# Design review of a nanobody against a bacterial VOC domain-containing protein

Target, a bacterial VOC domain-containing protein: MKLNHIHVGVCDLTAALEWLDRVWKLKPQFHNERMATISFGSFILILDAAEVDSPATIGFESDDCDRDFKAVLERGAVALESPGNKAWGARAAYIQGPGKLKFEIEGPLG

Starting nanobody, numbered sequentially along the chain: DVQLVESGGGLVQPGGSLRLSCAASESISHSFLMAWYRQGPGEQRELVAVILRTGETSYADSVKGRFTISRDNAKNMVYLLMSNLRPEDTAVYYCNRNNNGPWGQGTQVTVSS

Co-folded model of the target and the binder:
């Protein structure tokens, strides 16, 4: 598995993008009213417009979501959501990390 | 890792059209975004077009209205349809997945009268 993206819900997407531009001089590669993508080089920050701010979810790319999910559970991870095919064209699973961190394992459809 | 191979470049007159293709070695349906970049002689690589896995697209101002990005997840293909080409569009064009490495060799587009 390889770190691919970090997902954060923000209640004010415009303000978040202005902050990133001002503080880090980073501009999105894609932006509309619902979301934005910002490259940090080795990974993508994905900002979603939401009713409330959310904790970050750390997304790993996997070539076999079910295999990697099973492996992390065997190492003691607590599941939040078992592998499932998503409407956006990926198979994803979610595990609880330390503190409020959440992790996504995402790969090809099953 | 997913390997990407660009093709479809060539020599074309101003005002002409070309369609670039990007063949992926594996499924790209889960790839959050696919993009085309270009690099002219002595220039830095610049973003040209983006397509999300949702089908939503974005373009650099210099190519808006002239270029169209599309993806065919069933065939593991990404395309760049270039219309009304100008000399300043001369560059090596690169396909990229999730704005991440590694970069392929690209495909040369040359627009000259």

All structures and binding outcomes described here were predicted by computation, and none was measured in a laboratory.

## R97N

R97, in the binder's CDR3, formed a salt bridge with target E61 and was changed to asparagine. Predicted affinity fell. N97 only grazed target I44, and CDR1 lost its hydrogen bonds to target G89 and its packing against A90, although binder N100 gained contact with target G41. The salt bridge may have helped to hold CDR1 in place.

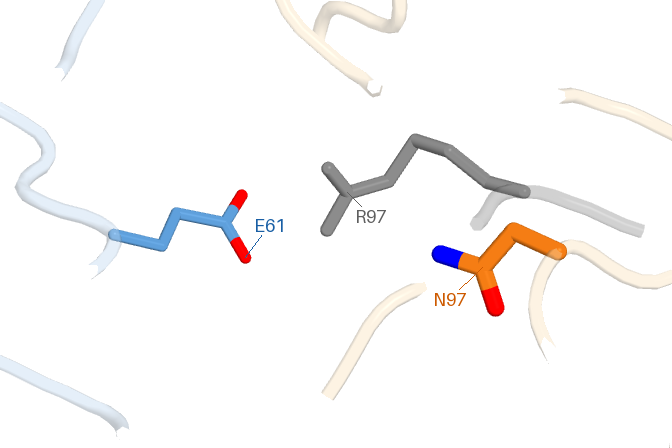
R97N beside target E61, with the old side chain in gray, the new one in orange and the target in blue. Only one of the repeated predictions is pictured each time, with dashes for its possible hydrogen bonds; only those that persist from model to model count as bonds in the text.

## S29A

S29 in CDR1, which hydrogen-bonded to the backbone of target G89, became alanine. The modelled interface deteriorated sharply, and the binder could no longer be placed reliably. Since alanine lacks only serine's hydroxyl, that polar group probably helped to anchor the loop.

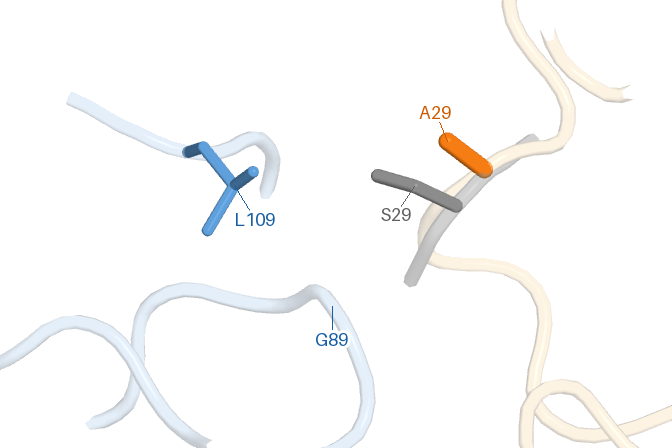
S29A with target G89 and L109.

## S29G, V50T and N99K

This variant removed the side chain of binder S29, the partner of target G89. It also put threonine at V50 in CDR2 and lysine at N99 in CDR3, both of which had rested against target Q29. Predicted affinity fell steeply, and no dependable binding mode emerged. Losing the serine hydroxyl may have been enough, but the three effects could not be separated.

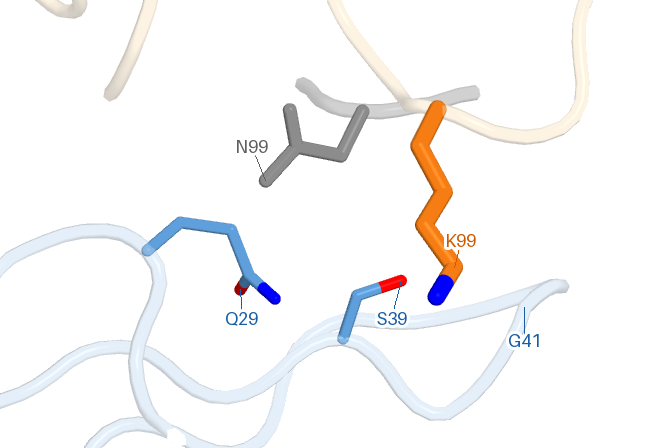
N99K laid onto the parent's pose, with target Q29, S39 and G41.

## L33I

L33 in CDR1 lay against target strand residues T37 and I44. When it was replaced with isoleucine, the modelled interface deteriorated. I33 still touched I44 but no longer reached T37, suggesting that a branch closer to the backbone fitted this surface less well.

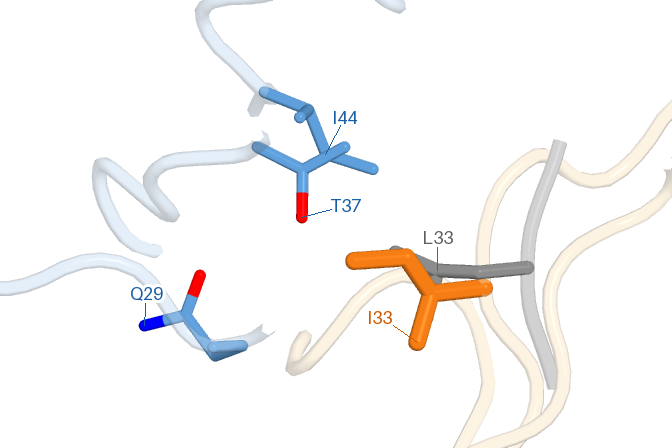
L33I with target Q29, T37 and I44.

## L33D

The same binder leucine, in contact with target T37 and I44, was changed to aspartate. A large fall in predicted affinity followed. The pose was too uncertain to assign contacts, but burying a carboxylate against a largely nonpolar patch would probably be costly.

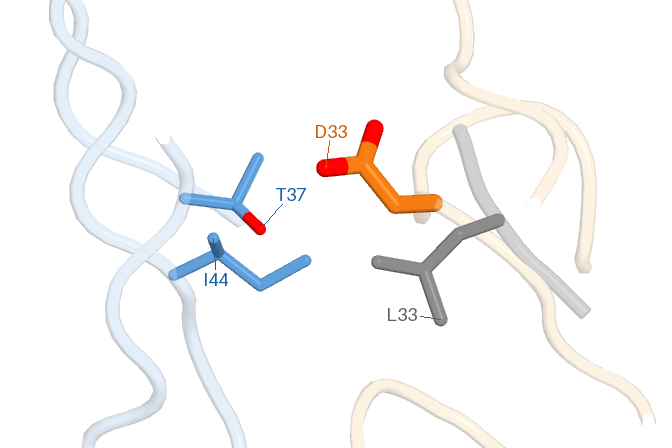
L33D with target T37 and I44.

## L52M, R53M and N100T

Methionine replaced two CDR2 residues: L52, which touched target F30 and M35, and R53, which lay against target W88 and formed a salt bridge with E106. In CDR3, threonine replaced N100, which hydrogen-bonded to the backbone of target S42. Predicted affinity fell.

M52 added target T37 to its contacts, M53 lay along target W88, G89 and A90, and T100 touched target G41, S42 and F43. However, the salt bridge and the S42 bond were gone, as were CDR1's bonds to G89. Broader packing apparently did not repay those polar losses.

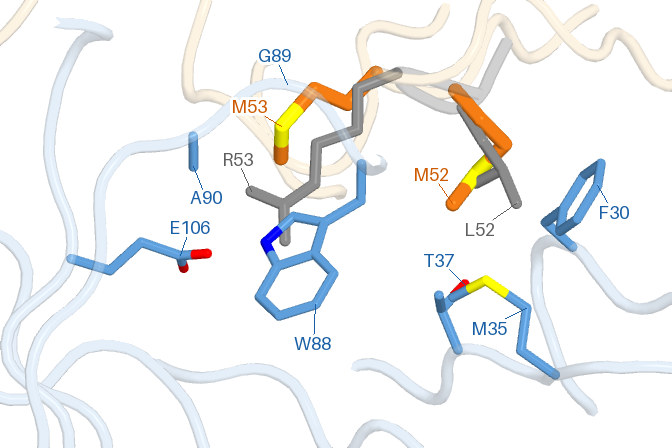
R53M and L52M with target residues including F30, M35, W88 and E106.

## F32T, L52Y and E56D

F32 in CDR1, which covered target M35, T37 and I46, became threonine, and binder L52, beside target F30 and M35, became tyrosine. Aspartate replaced E56 in CDR2, which touched target F30, hydrogen-bonded to N32 and paired with R34. The modelled interface deteriorated severely, leaving no trustworthy pose. Disturbing two hydrophobic contacts while shortening an acidic side chain may have been too much, though no single change could be blamed.

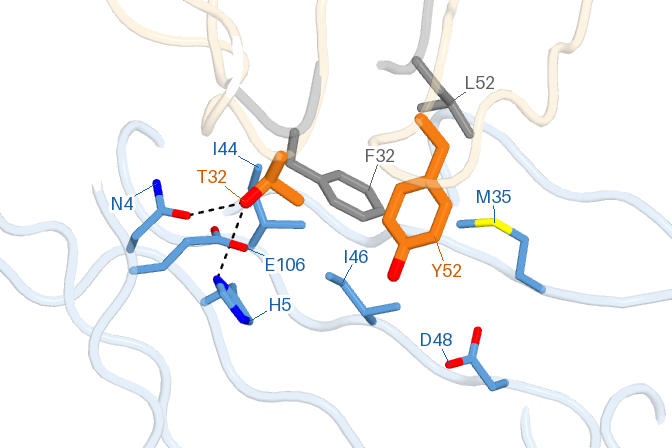
F32T and L52Y with target residues including M35, I44 and I46.

## N99L

Binder N99, resting against target Q29, was changed to leucine. Predicted affinity rose, and this variant replaced the starting design as the parent sequence. L99 kept the Q29 contact and also reached target S39. Binder N98 gained a hydrogen bond to target N4, while binder V50 lost touch with Q29. Leucine probably covered this strand surface better, without an amide to strip of water.

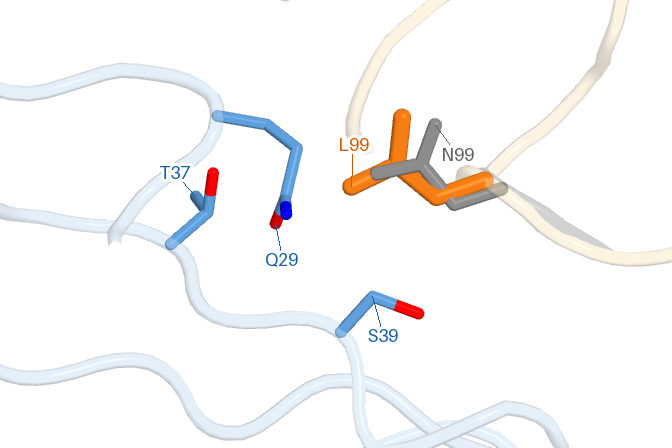
N99L with target Q29, T37 and S39.

## F32Y, E56D and N98L

Binder F32, over target M35, T37 and I46, became tyrosine, and binder E56, engaged with target F30, N32 and R34, became aspartate. Leucine replaced N98 in CDR3, which bonded to target N4 and touched I44. Against the new parent sequence, predicted affinity fell sharply.

Y32 retained only I46, and D56 only the R34 salt bridge. L98 met target Q29 and bonded through its backbone to S39, while binder L99 shifted to target G41, F43 and I44. Both the thinner contacts and the CDR3 rearrangement may have contributed.

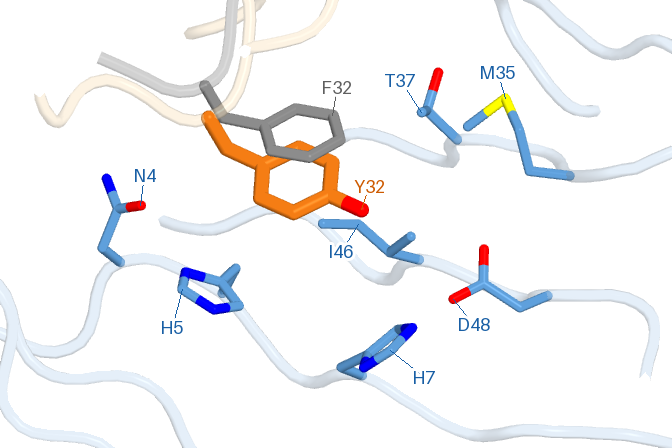
F32Y with target residues including M35, T37 and I46.

## H30F, L52Q and N98H

Phenylalanine replaced H30 in CDR1, which hydrogen-bonded to target E61 and nestled against A90, G107 and P108. Binder L52, on target F30 and M35, became glutamine, and binder N98, by target N4 and I44, became histidine. The modelled interface deteriorated greatly, and its geometry was unresolved. Phenylalanine cannot make histidine's side-chain hydrogen bond, and glutamine brings polarity to a nonpolar patch, so there were at least two plausible causes.

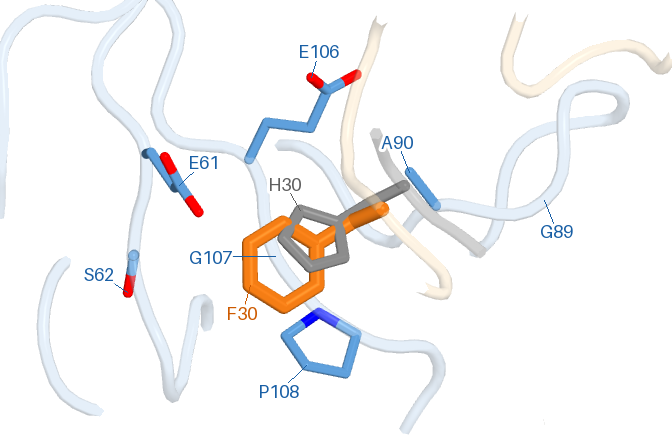
H30F with target residues including E61, A90, G107 and P108.

## S29R

Arginine replaced binder S29, which bonded to the target's G89 backbone. Predicted affinity fell. R29 leaned against target G89 and L109 without that hydrogen bond, and binder N98 lost its bond to target N4. The long side chain may have offered partial compensation that alanine could not.

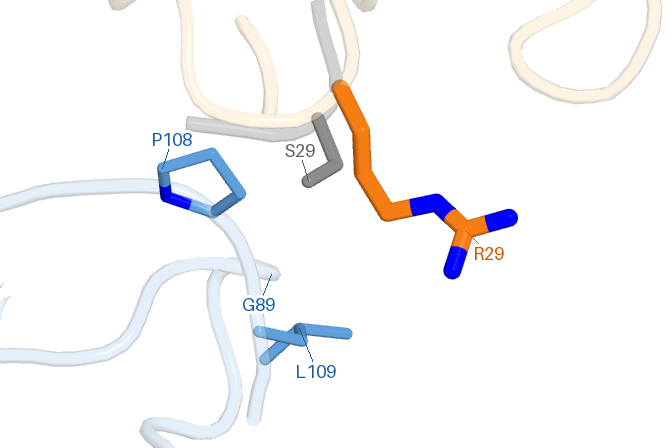
S29R with target G89, P108 and L109.

## S58L

S58 in CDR2 touched target F30. With leucine in its place, the modelled interface deteriorated. L58 still met F30, but binder F32 moved from target M35 and T37 to H5 and I44, and binder N98 lost its bond to target N4. The extra bulk may have nudged the binder into a less favorable position.

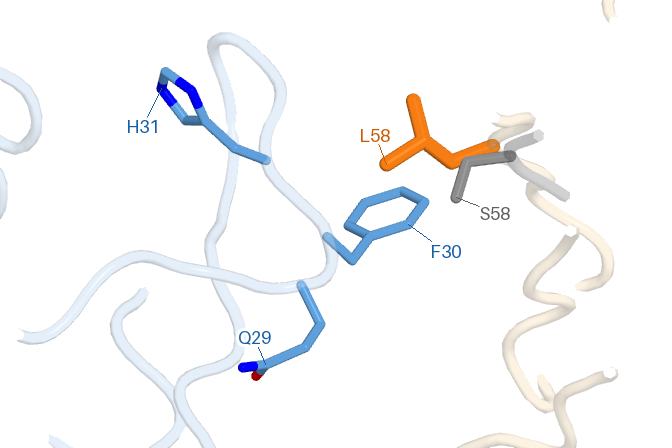
S58L with target Q29, F30 and H31.

## R97K

Binder R97, paired with target E61 and close to the like charge of target K2, was changed to lysine. Predicted affinity fell. K97 kept the salt bridge, while target I44 lost contact with binder N98 and gained it with binder F32 and L99. These contacts did not clearly explain the result, although arginine's reach and broad charged group may have mattered.

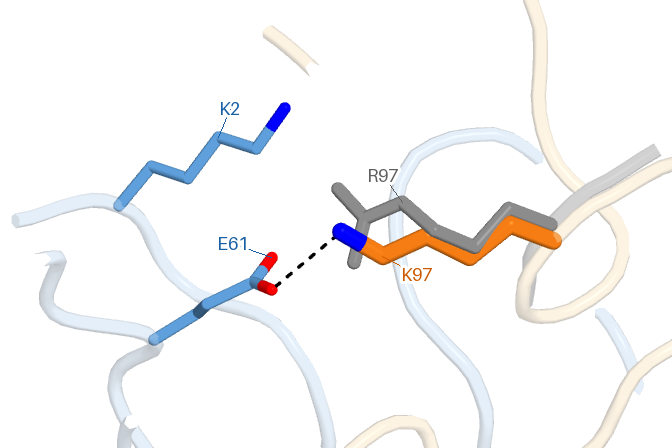
R97K with target K2 and E61.

## V50F, L52T and T57V

Three CDR2 residues around target F30 changed together. V50, which now lay against it, became phenylalanine; L52, which also touched target M35, became threonine; and T57, at the edge of contact, became valine. The modelled interface deteriorated drastically, with no reliable placement of the binder. Crowding at position 50 or reduced hydrophobic coverage at 52 could have been responsible.

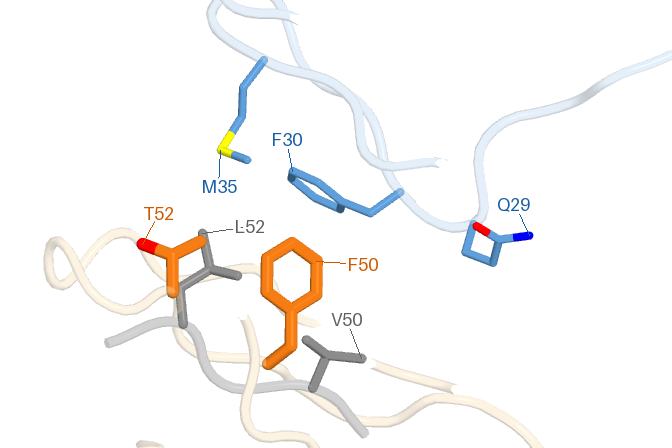
V50F and L52T with target Q29, F30 and M35.

## L52K

Binder L52 alone was changed to lysine where it met target F30 and M35. Predicted affinity fell far below that of the parent sequence. No contacts could be assigned with confidence, but these nonpolar target side chains probably offered little to stabilize a buried charge.

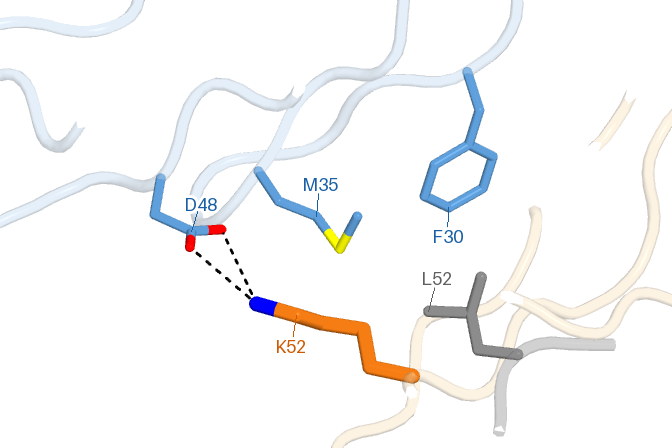
L52K with target F30, M35 and D48.

## F32V

Binder F32, spanning target M35, T37 and I46, was reduced to valine. The modelled interface improved, and the change joined N99L in the parent sequence. V32 gave up M35 and T37 and sat against target I44 and I46, while binder L99 also reached I44. A compact aliphatic group may have fitted the two isoleucines better than a ring did.

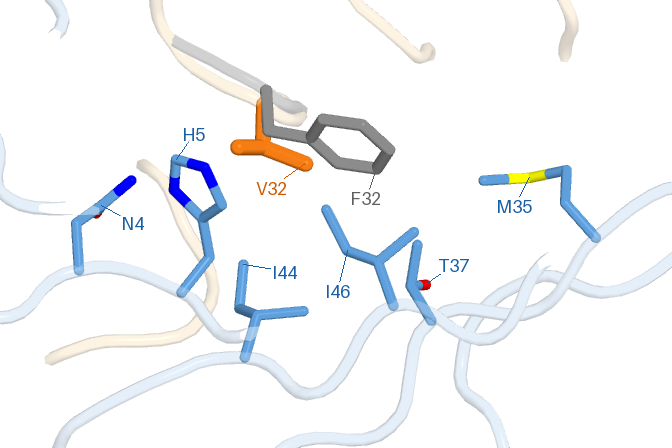
F32V with target residues including M35, T37, I44 and I46.

## R97I

Isoleucine replaced binder R97, the salt-bridge partner of target E61. Predicted affinity fell heavily, and the arrangement of the complex became uncertain. Isoleucine offers the carboxylate neither a charge nor a polar side chain, which may explain why the loss was greater than with lysine or asparagine.

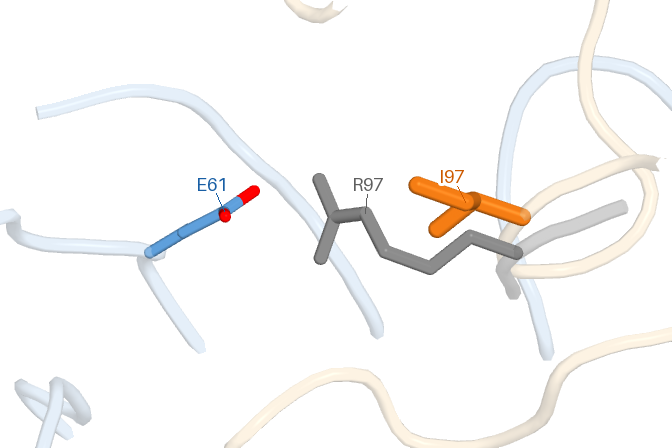
R97I with target E61.

## L52I, T57S and N100Q

Binder L52, on target F30 and M35, became isoleucine, and binder T57, which only brushed F30, became serine. Glutamine replaced binder N100, by now only loosely in touch with target G41, S42 and F43. Predicted affinity rose, and all three changes were kept.

I52 held both hydrophobic contacts, and S57 stayed peripheral. Q100 hydrogen-bonded to the backbone of target S42, and binder S58 gained a bond to the backbone of target Q29. These bonds plausibly helped, but none of the changes was tested alone.

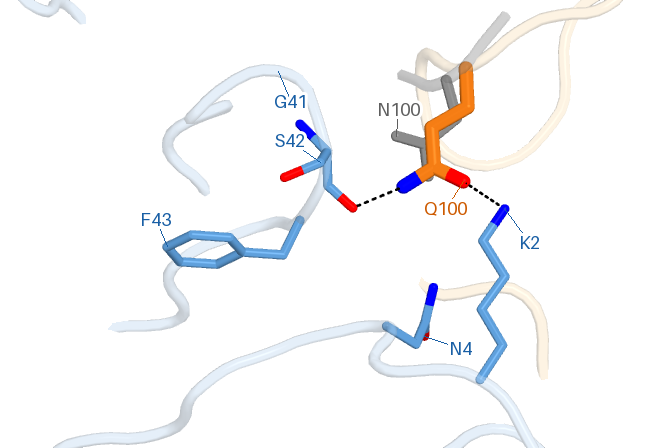
N100Q with target residues including G41, S42 and F43.

## F32V, L52I, T57S, N99L and N100Q together

The best design overall carried these five changes. Its predicted affinity was far above that of the starting nanobody, and its interface was modelled with confidence.

Final sequence: DVQLVESGGGLVQPGGSLRLSCAASESISHSVLMAWYRQGPGEQRELVAVIIRTGESSYADSVKGRFTISRDNAKNMVYLLMSNLRPEDTAVYYCNRNLQGPWGQGTQVTVSS

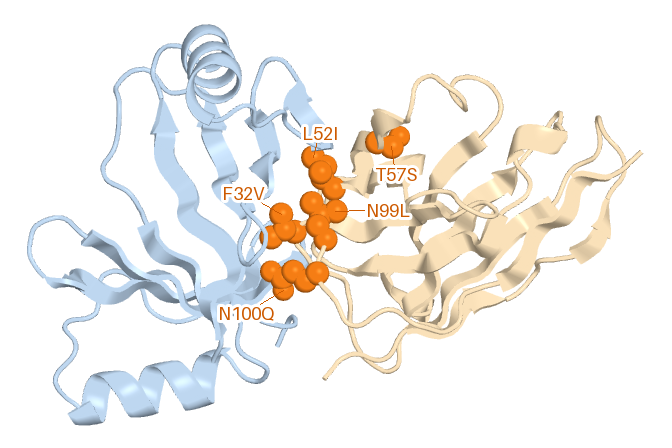
The whole final complex, with the target in pale blue, the binder in pale orange and the side chains that differ from the start as orange spheres.

## What the predictions favored

The predictions favored polar anchors around target G89 and E61. Serine at binder position 29 bonded to the G89 backbone, arginine at 97 paired with E61, and every replacement tried at either position lowered predicted affinity. Binder H30 engaged both of those target residues, while binder R53 and E56 formed salt bridges with target E106 and R34, respectively. These three looked worth keeping, although they were changed only in combinations.

Across the target's strands, the models preferred moderately sized aliphatic side chains: valine at binder position 32 against target I44 and I46, leucine at 33 against T37, leucine or isoleucine at 52 against F30 and M35, and leucine at 99 against Q29 and S39. Binder S58 and Q100 completed the interface with hydrogen bonds to the target backbone, though the support for Q100 came from a combined variant.

The predictions argued most strongly against aspartate at binder position 33, lysine at 52, alanine at 29 and isoleucine at 97, and also against leucine's bulk at 58. They favored well-fitting hydrophobic groups on the strands, with the surrounding hydrogen bonds and salt bridges left intact.